# A minibinder for an OmpA-like domain

A phenylalanine on a β-strand marked the binding site of the target, an OmpA-like domain-containing protein from a Bacteroidales bacterium. The starting 68-residue minibinder paired its first strand with that strand and laid its first helix across the aromatic ring and a neighbouring target helix.

Target sequence: MDILTSNPNISIELSAHTDFVGNNQSNKVLSERRAQAVVDYLVSKGIARARLTSVGYGEEKPFVVDAVAAKKYPFLKENDILTEEFVSKLTPEQQEQANQINRRTEFRVLTTTYQ

Starting binder: SSPSFTLRLYINWPKDADDDDEDFLSVFHRIFEILESSDSVDEFIEKLKRLLAELSGKNITVSVIPFN

In silico complex, binder last:
Amino acid sequence: MDILTSNPNISIELSAHTDFVGNNQSNKVLSERRAQAVVDYLVSKGIARARLTSVGYGEEKPFVVDAVAAKKYPFLKENDILTEEFVSKLTPEQQEQANQINRRTEFRVLTTTYQ
Amino acid sequence: SSPSFTLRLYINWPKDADDDDEDFLSVFHRIFEILESSDSVDEFIEKLKRLLAELSGKNITVSVIPFN
Repeated sequence: MDILTSNPNISIELSAHTDFVGNNQSNKVLSERRAQAVVDYLVSKGIARARLTSVGYGEEKPFVVDAVAAKKYPFLKENDILTEEFVSKLTPEQQEQANQINRRTEFRVLTTTYQ
Repeated sequence: SSPSFTLRLYINWPKDADDDDEDFLSVFHRIFEILESSDSVDEFIEKLKRLLAELSGKNITVSVIPFN
């Protein structure tokens, strides 16, 4: 690792999300544990904890379909939102695919400048 | 202050993965290393595409959404 080339302005927000299987509170707790597991792993690899924020949203922030997902999954259109209502109208196979999409960790890169 | 750029990546959590599955967790570390070694969004995306090619066939989906 070349610490002289590190980018000290980069902060990372890690958010974990679940599908709608189970209750909201259990999914919140699960997602918080998963986000923390990623943070703990990164810290164990030498990344400063101060650069990392973790949050679990449970099922509260469903996936918004982008162009990549729309190409991979023909039953989805760009900007569809994979809410519980949307997913409930899908076939059982499509529901499992949508649930897999909603079970995700987001890795948001934030760069702050003081110029 | 506002960030110079913002990226979002979506990495799917495998349905049956243990919270401490090192093979899955190491992907996050690989991504962080690519972030630290890159001097631009374009360089990051290029290096990320190479990582994704290595992970072909795994149950991992990555989407990048830059803010301009």

All structures and binding effects described here were computed, not measured. Each trial altered the working design, the best binder so far, and its mutations were carried forward only if predicted binding improved.

## Trial 1

Binder Asn12, hydrogen-bonded to the backbone of target Gln100 and Ile101, was mutated to Asp, alongside Glu22 to Gly and Leu25 to Phe, both against target Tyr41. Predicted binding was essentially unchanged. Phe25 additionally reached target Ala37, while Gly22 nearly lost Tyr41, so gains and losses may have cancelled.

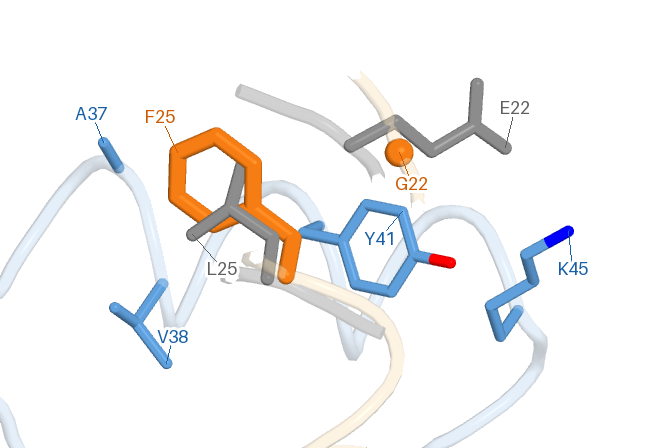
Leu25 to Phe and Glu22 to Gly near target Val38 and Tyr41, with old side chains gray, new ones orange and target residues blue. Each close-up shows one of several predicted models, with close polar atoms joined by dashes; the text goes by what most predictions agree on, which may be fewer bonds.

## Trial 2

Ile11 to Ser altered a residue backbone-paired with target Thr105, and Ile65 to Leu one that grazed target Asp66. Computed binding went down. Ser11 kept the pairing and Leu65 made no lasting contact; serine possibly supported the strand less well than branched, hydrophobic isoleucine.

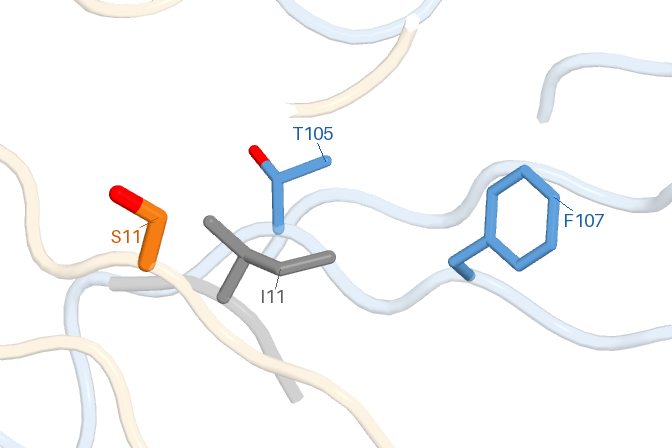
Ile11 to Ser beside target Thr105 and Phe107.

## Trial 3

Leu7 to Glu, Asp19 to Thr and Glu22 to Gln replaced residues contacting target Val109, Arg34 and Tyr41, respectively. The set was predicted to be deleterious. Glu7 lost the backbone bond to Val109, and Thr19 traded a salt bridge for packing; either loss could have mattered.

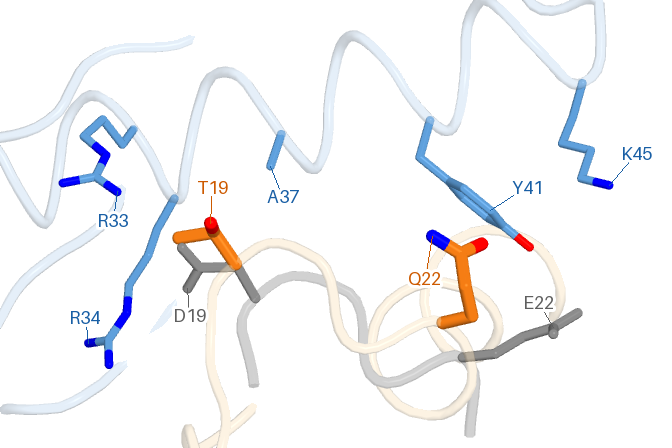
Asp19 to Thr and Glu22 to Gln near target Arg34 and Tyr41.

## Trial 4

Leu25 to Met changed a contact with target Val38 and Tyr41, and His29 to Tyr one with Leu42 and Lys45. Computed binding held roughly steady. The new residues also reached target Ala37 and Ile47, respectively, a gain perhaps offset by binder Asp19 losing its salt bridge.

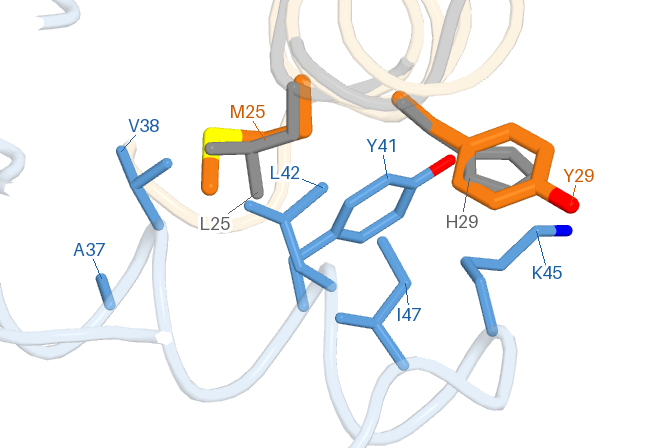
His29 to Tyr and Leu25 to Met against target Val38, Tyr41 and Leu42.

## Trial 5

Leu7 to Glu, opposite target Val109, was combined with Arg8 to Leu, opposite target Arg108. Predicted binding was reduced. Leu8 added contact with target Glu106, but Glu7 kept only its backbone bond, suggesting that a carboxylate suited the nonpolar valine poorly.

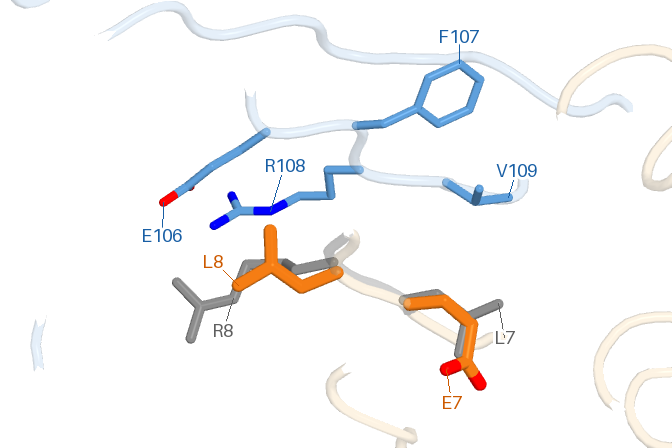
Arg8 to Leu and Leu7 to Glu opposite target Glu106, Arg108 and Val109.

## Trial 6

Thr6 to Arg, Leu9 to Ile and Ser26 to Glu changed residues resting on target Leu110, Phe107 and Tyr41, respectively. Predicted binding improved, and all three entered the working design. Glu26 gained a hydrogen bond to Tyr41, and Ile9 held Phe107 with a strand-favoring side chain. Either may have outweighed placing Arg6 near the likewise positive target Arg108.

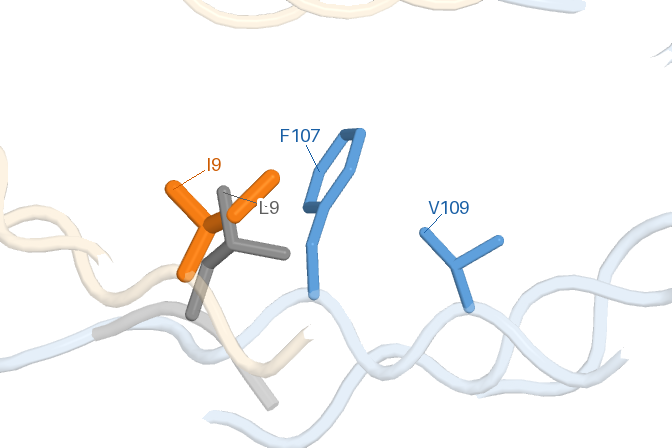
Leu9 to Ile beside target Phe107 and Val109.

## Trial 7

Arg8 to Met and Glu36 to Asp altered partners of target Arg108 and Arg51, while Val41 to Arg lay outside the interface. The combination was predicted to be neutral. Met8 preserved the packing and Asp36 the salt bridge, which probably explained the tolerance.

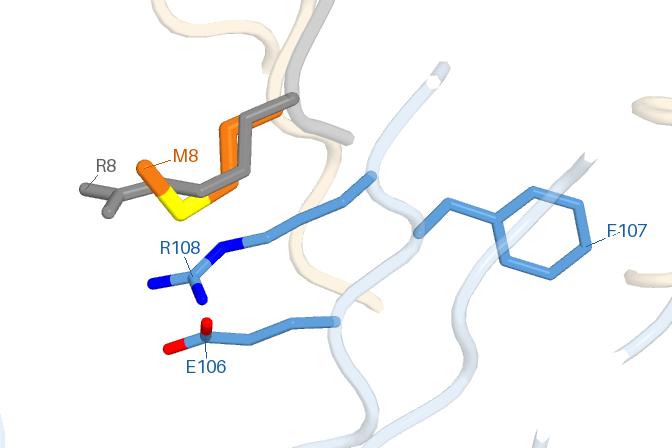
Arg8 to Met near target Glu106 and Arg108.

## Trial 8

Leu7 to Phe, at the backbone pairing with target Val109, accompanied Pro14 to Ser and Glu22 to Asp, whose original residues brushed target Gln100 and Tyr41. Computed binding fell sharply. Phe7 lay against Val109, but binder Asn12 and Trp13 each lost a hydrogen bond, perhaps because removing proline loosened their loop.

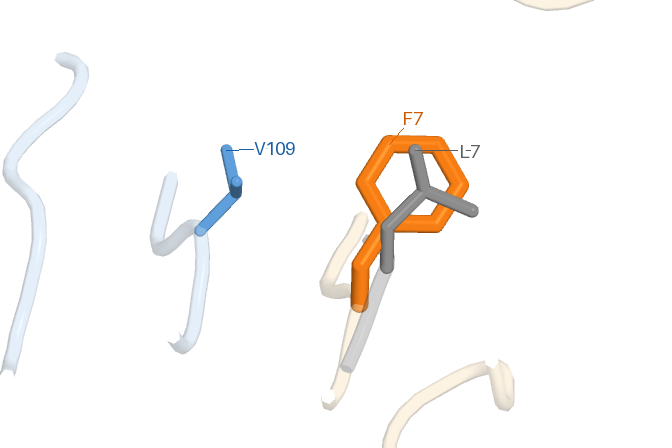
Leu7 to Phe beside target Val109.

## Trial 9

Ile9 to Asn replaced a partner of target Phe107, and Ser38 to Glu a residue without stable target contacts. Predicted binding was greatly reduced. Asn9 retained its contacts and Glu38 only skimmed the target, so contacts did not explain the drop. Burying a polar amide against the ring may have been costly.

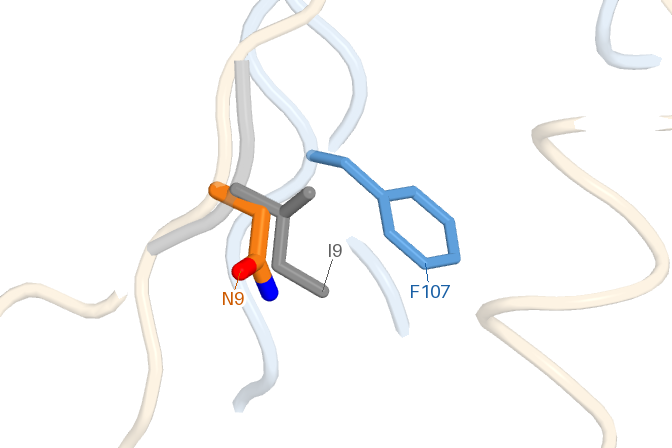
Ile9 to Asn against target Phe107.

## Trial 10

Leu7 to Glu, Arg8 to Lys and Ile65 to Thr changed partners of target Val109, Arg108 and Asp66, respectively. Computed binding declined. Thr65 formed a hydrogen bond to Asp66, while binder Asn59 lost one to target Gln100. Glu7, common to three deleterious sets, was the likeliest cause, although never tested alone.

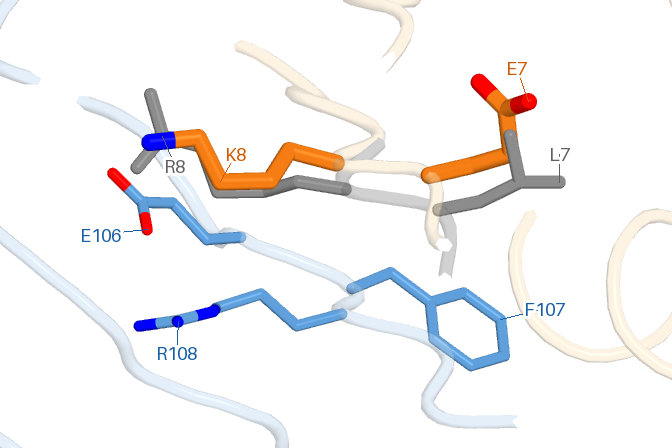
Arg8 to Lys and Leu7 to Glu near target Phe107 and Arg108.

## Trial 11

Tyr10 to Val removed a ring lying on target Phe63 and Glu106; Ser40 to Asn and Phe67 to Gln affected residues off the interface. Predicted binding stayed about level. Val10 exchanged Phe63 for target Arg104, and binder Ser4 gained a hydrogen bond to target Thr111, possibly compensating.

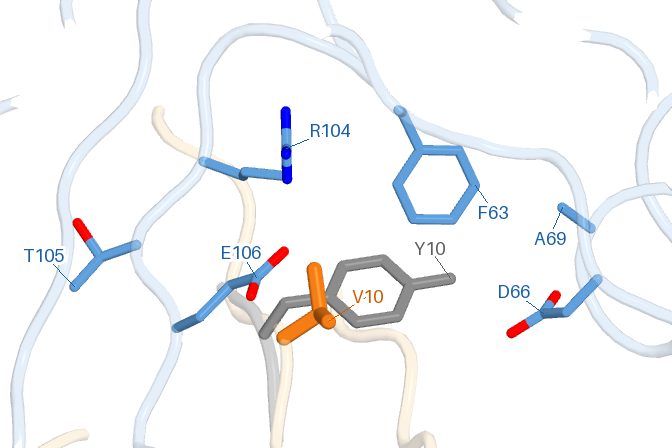
Tyr10 to Val among target Phe63, Arg104 and Glu106.

## Trial 12

Phe28 to Pro replaced a ring touching target Val38, Thr105 and Phe107, and His29 to Tyr one touching Tyr41, Leu42 and Lys45. Computed binding went up, and both were kept. Tyr29 retained those partners, while Pro28 left Thr105, against which binder Ile11 and Trp13 now settled. Proline usually disrupts helices, but its smaller size may have allowed a closer fit.

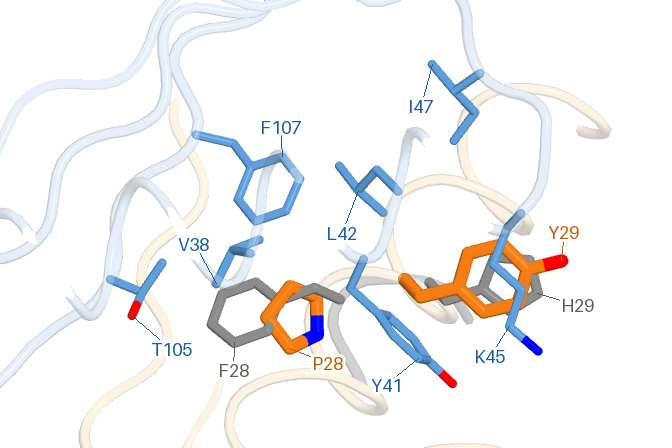
His29 to Tyr and Phe28 to Pro near target Val38, Tyr41 and Phe107.

## Trial 13

Trp13 to Tyr altered a residue spanning target Arg103 to Thr105. It came with Arg6 to Met, on target Leu110, and Val41 to Met, away from the target. Together they were predicted to be deleterious. Tyr13 kept the hydrogen bonds but stopped packing against Arg103, and Met6 left Leu110, suggesting a cost in lost packing.

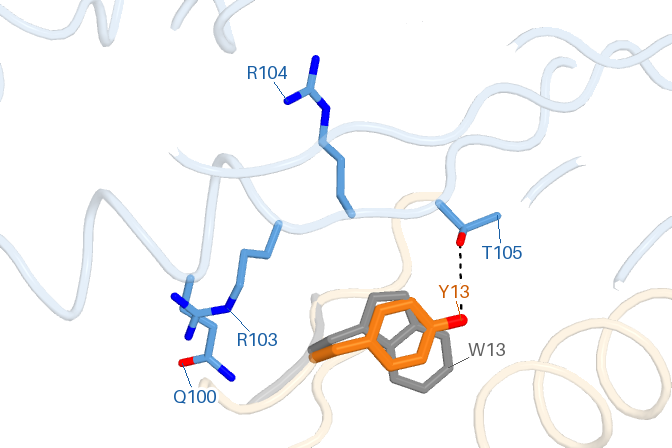
Trp13 to Tyr beside target Arg103, Arg104 and Thr105.

## Trial 14

Arg6 to Met, Leu7 to Tyr and Pro14 to Asn replaced partners of target Leu110, Val109 and Arg103, respectively. Predicted binding dropped steeply. Met6 and Tyr7 kept their contacts and Asn14 bonded to target Gln100, but binder Trp13 lost its backbone pairing with Arg103. As in trial 8, a looser loop or a bulky ring at position 7 could have been responsible.

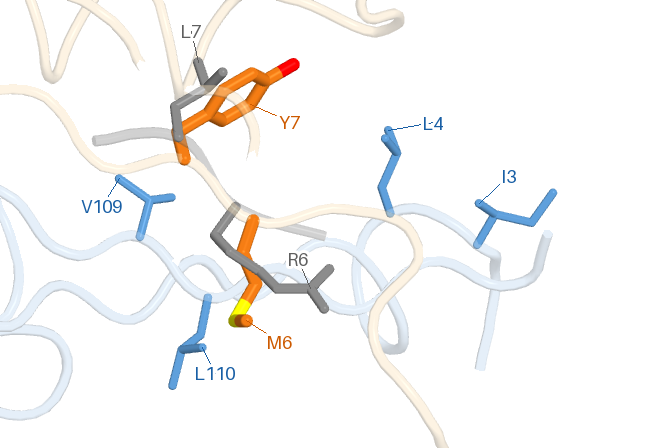
Leu7 to Tyr and Arg6 to Met near target Val109 and Leu110.

## Trial 15

Ser4 to Asp changed a residue backbone-paired with target Thr111, Phe24 to Ala one against Arg34, and Asp39 to Lys one grazing Asp2. Computed binding barely moved. All three replacements made only faint contact, implying that the original interactions were dispensable.

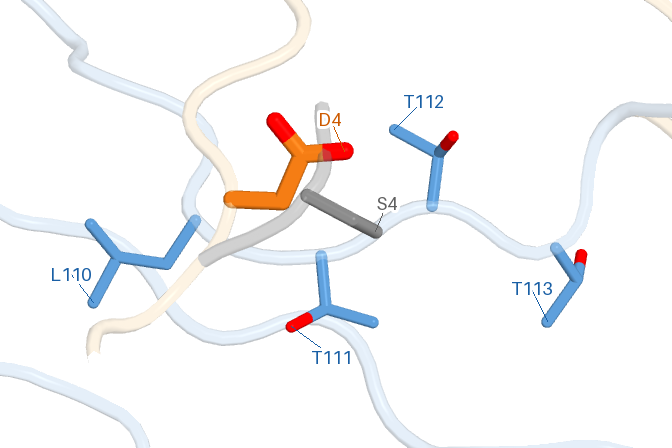
Ser4 to Asp near target Leu110 and Thr111.

## Trial 16

Phe5 to Leu altered a partner of target Ile3 and Thr111, and Tyr10 to Phe one of Phe63, Asp66 and Glu106. The pair was predicted to be neutral. Leu5 largely disengaged and Phe10 lost the hydrogen bond to Asp66, perhaps balanced by a new salt bridge from binder Arg8 to Glu106.

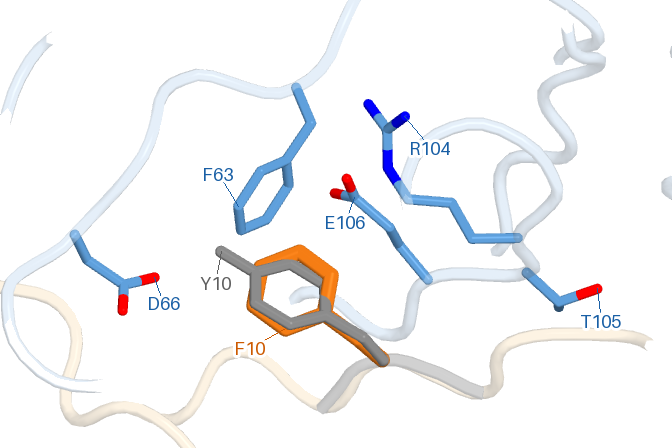
Tyr10 to Phe beside target Phe63, Asp66 and Glu106.

## Trial 17

Tyr10 to Phe, at the same site, was joined by Tyr29 to Lys, against target Tyr41, Leu42 and Lys45, and Asp39 to Asn, near target Asp2. Predicted binding improved, and all three were retained. Phe10 kept its packing, Lys29 touched only Tyr41, and binder Ile11 reached target Phe107. Closer strand packing or less repulsion near Asp2 may have helped, but no mutation could be credited individually.

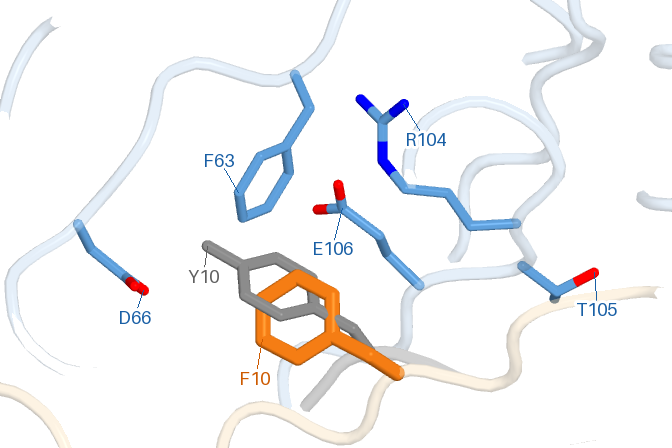
Tyr10 to Phe among target Phe63, Arg104 and Glu106.

## Trial 18

Arg8 to Trp, Asn12 to Trp and Lys29 to Phe replaced neighbours of target Arg108, Gln100 and Tyr41, respectively. Computed binding went down. The rings packed broadly, but the binder shifted and position 12 lost its hydrogen bonds to target Gln100 and Ile101. The added bulk probably disturbed the fit.

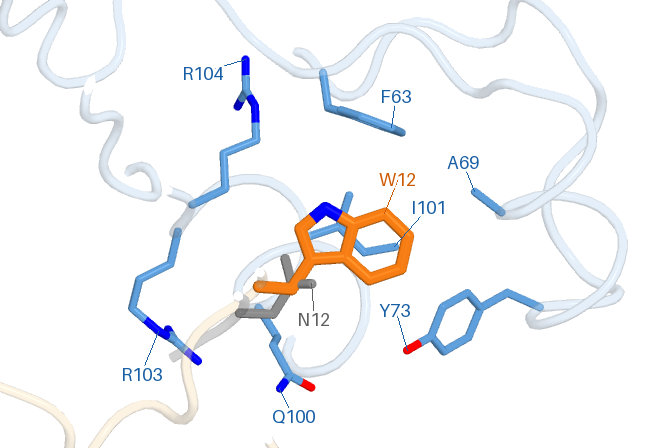
Asn12 to Trp among target Phe63, Tyr73, Gln100 and Ile101.

## The final design and what the predictions favored

The best design emerged from trial 17, with far better predicted binding than the start and a confidently modelled interface. It carried Arg6, Ile9, Phe10, Glu26, Pro28, Lys29 and Asn39.

Final binder: SSPSFRLRIFINWPKDADDDDEDFLEVPKRIFEILESSNSVDEFIEKLKRLLAELSGKNITVSVIPFN

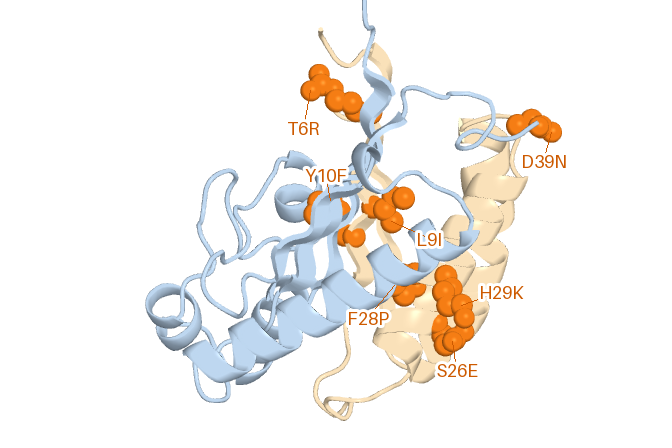
The final complex, with the target pale blue, the binder pale orange and side chains differing from the start as orange spheres.

The predictions favored a binder strand paired through positions 7, 9 and 11 with target Val109, Phe107 and Thr105, carrying leucine or isoleucine at each. Binder Asn12, Trp13 and Pro14 followed, supplying hydrogen bonds, a broad ring and probably rigidity beside target Gln100 and Arg103. The binder helix covered target Val38 and Phe107 with nonpolar Leu25, Pro28 and Phe32, while positions 10, 25 and 29 tolerated varied side chains.

Because mutations came in groups, individual preferences remained inferences. The predictions disfavored sets that put charge or aromatic bulk at position 7, placed polar residues at 9 or 11, crowded position 12 with tryptophan, or replaced Trp13 or Pro14.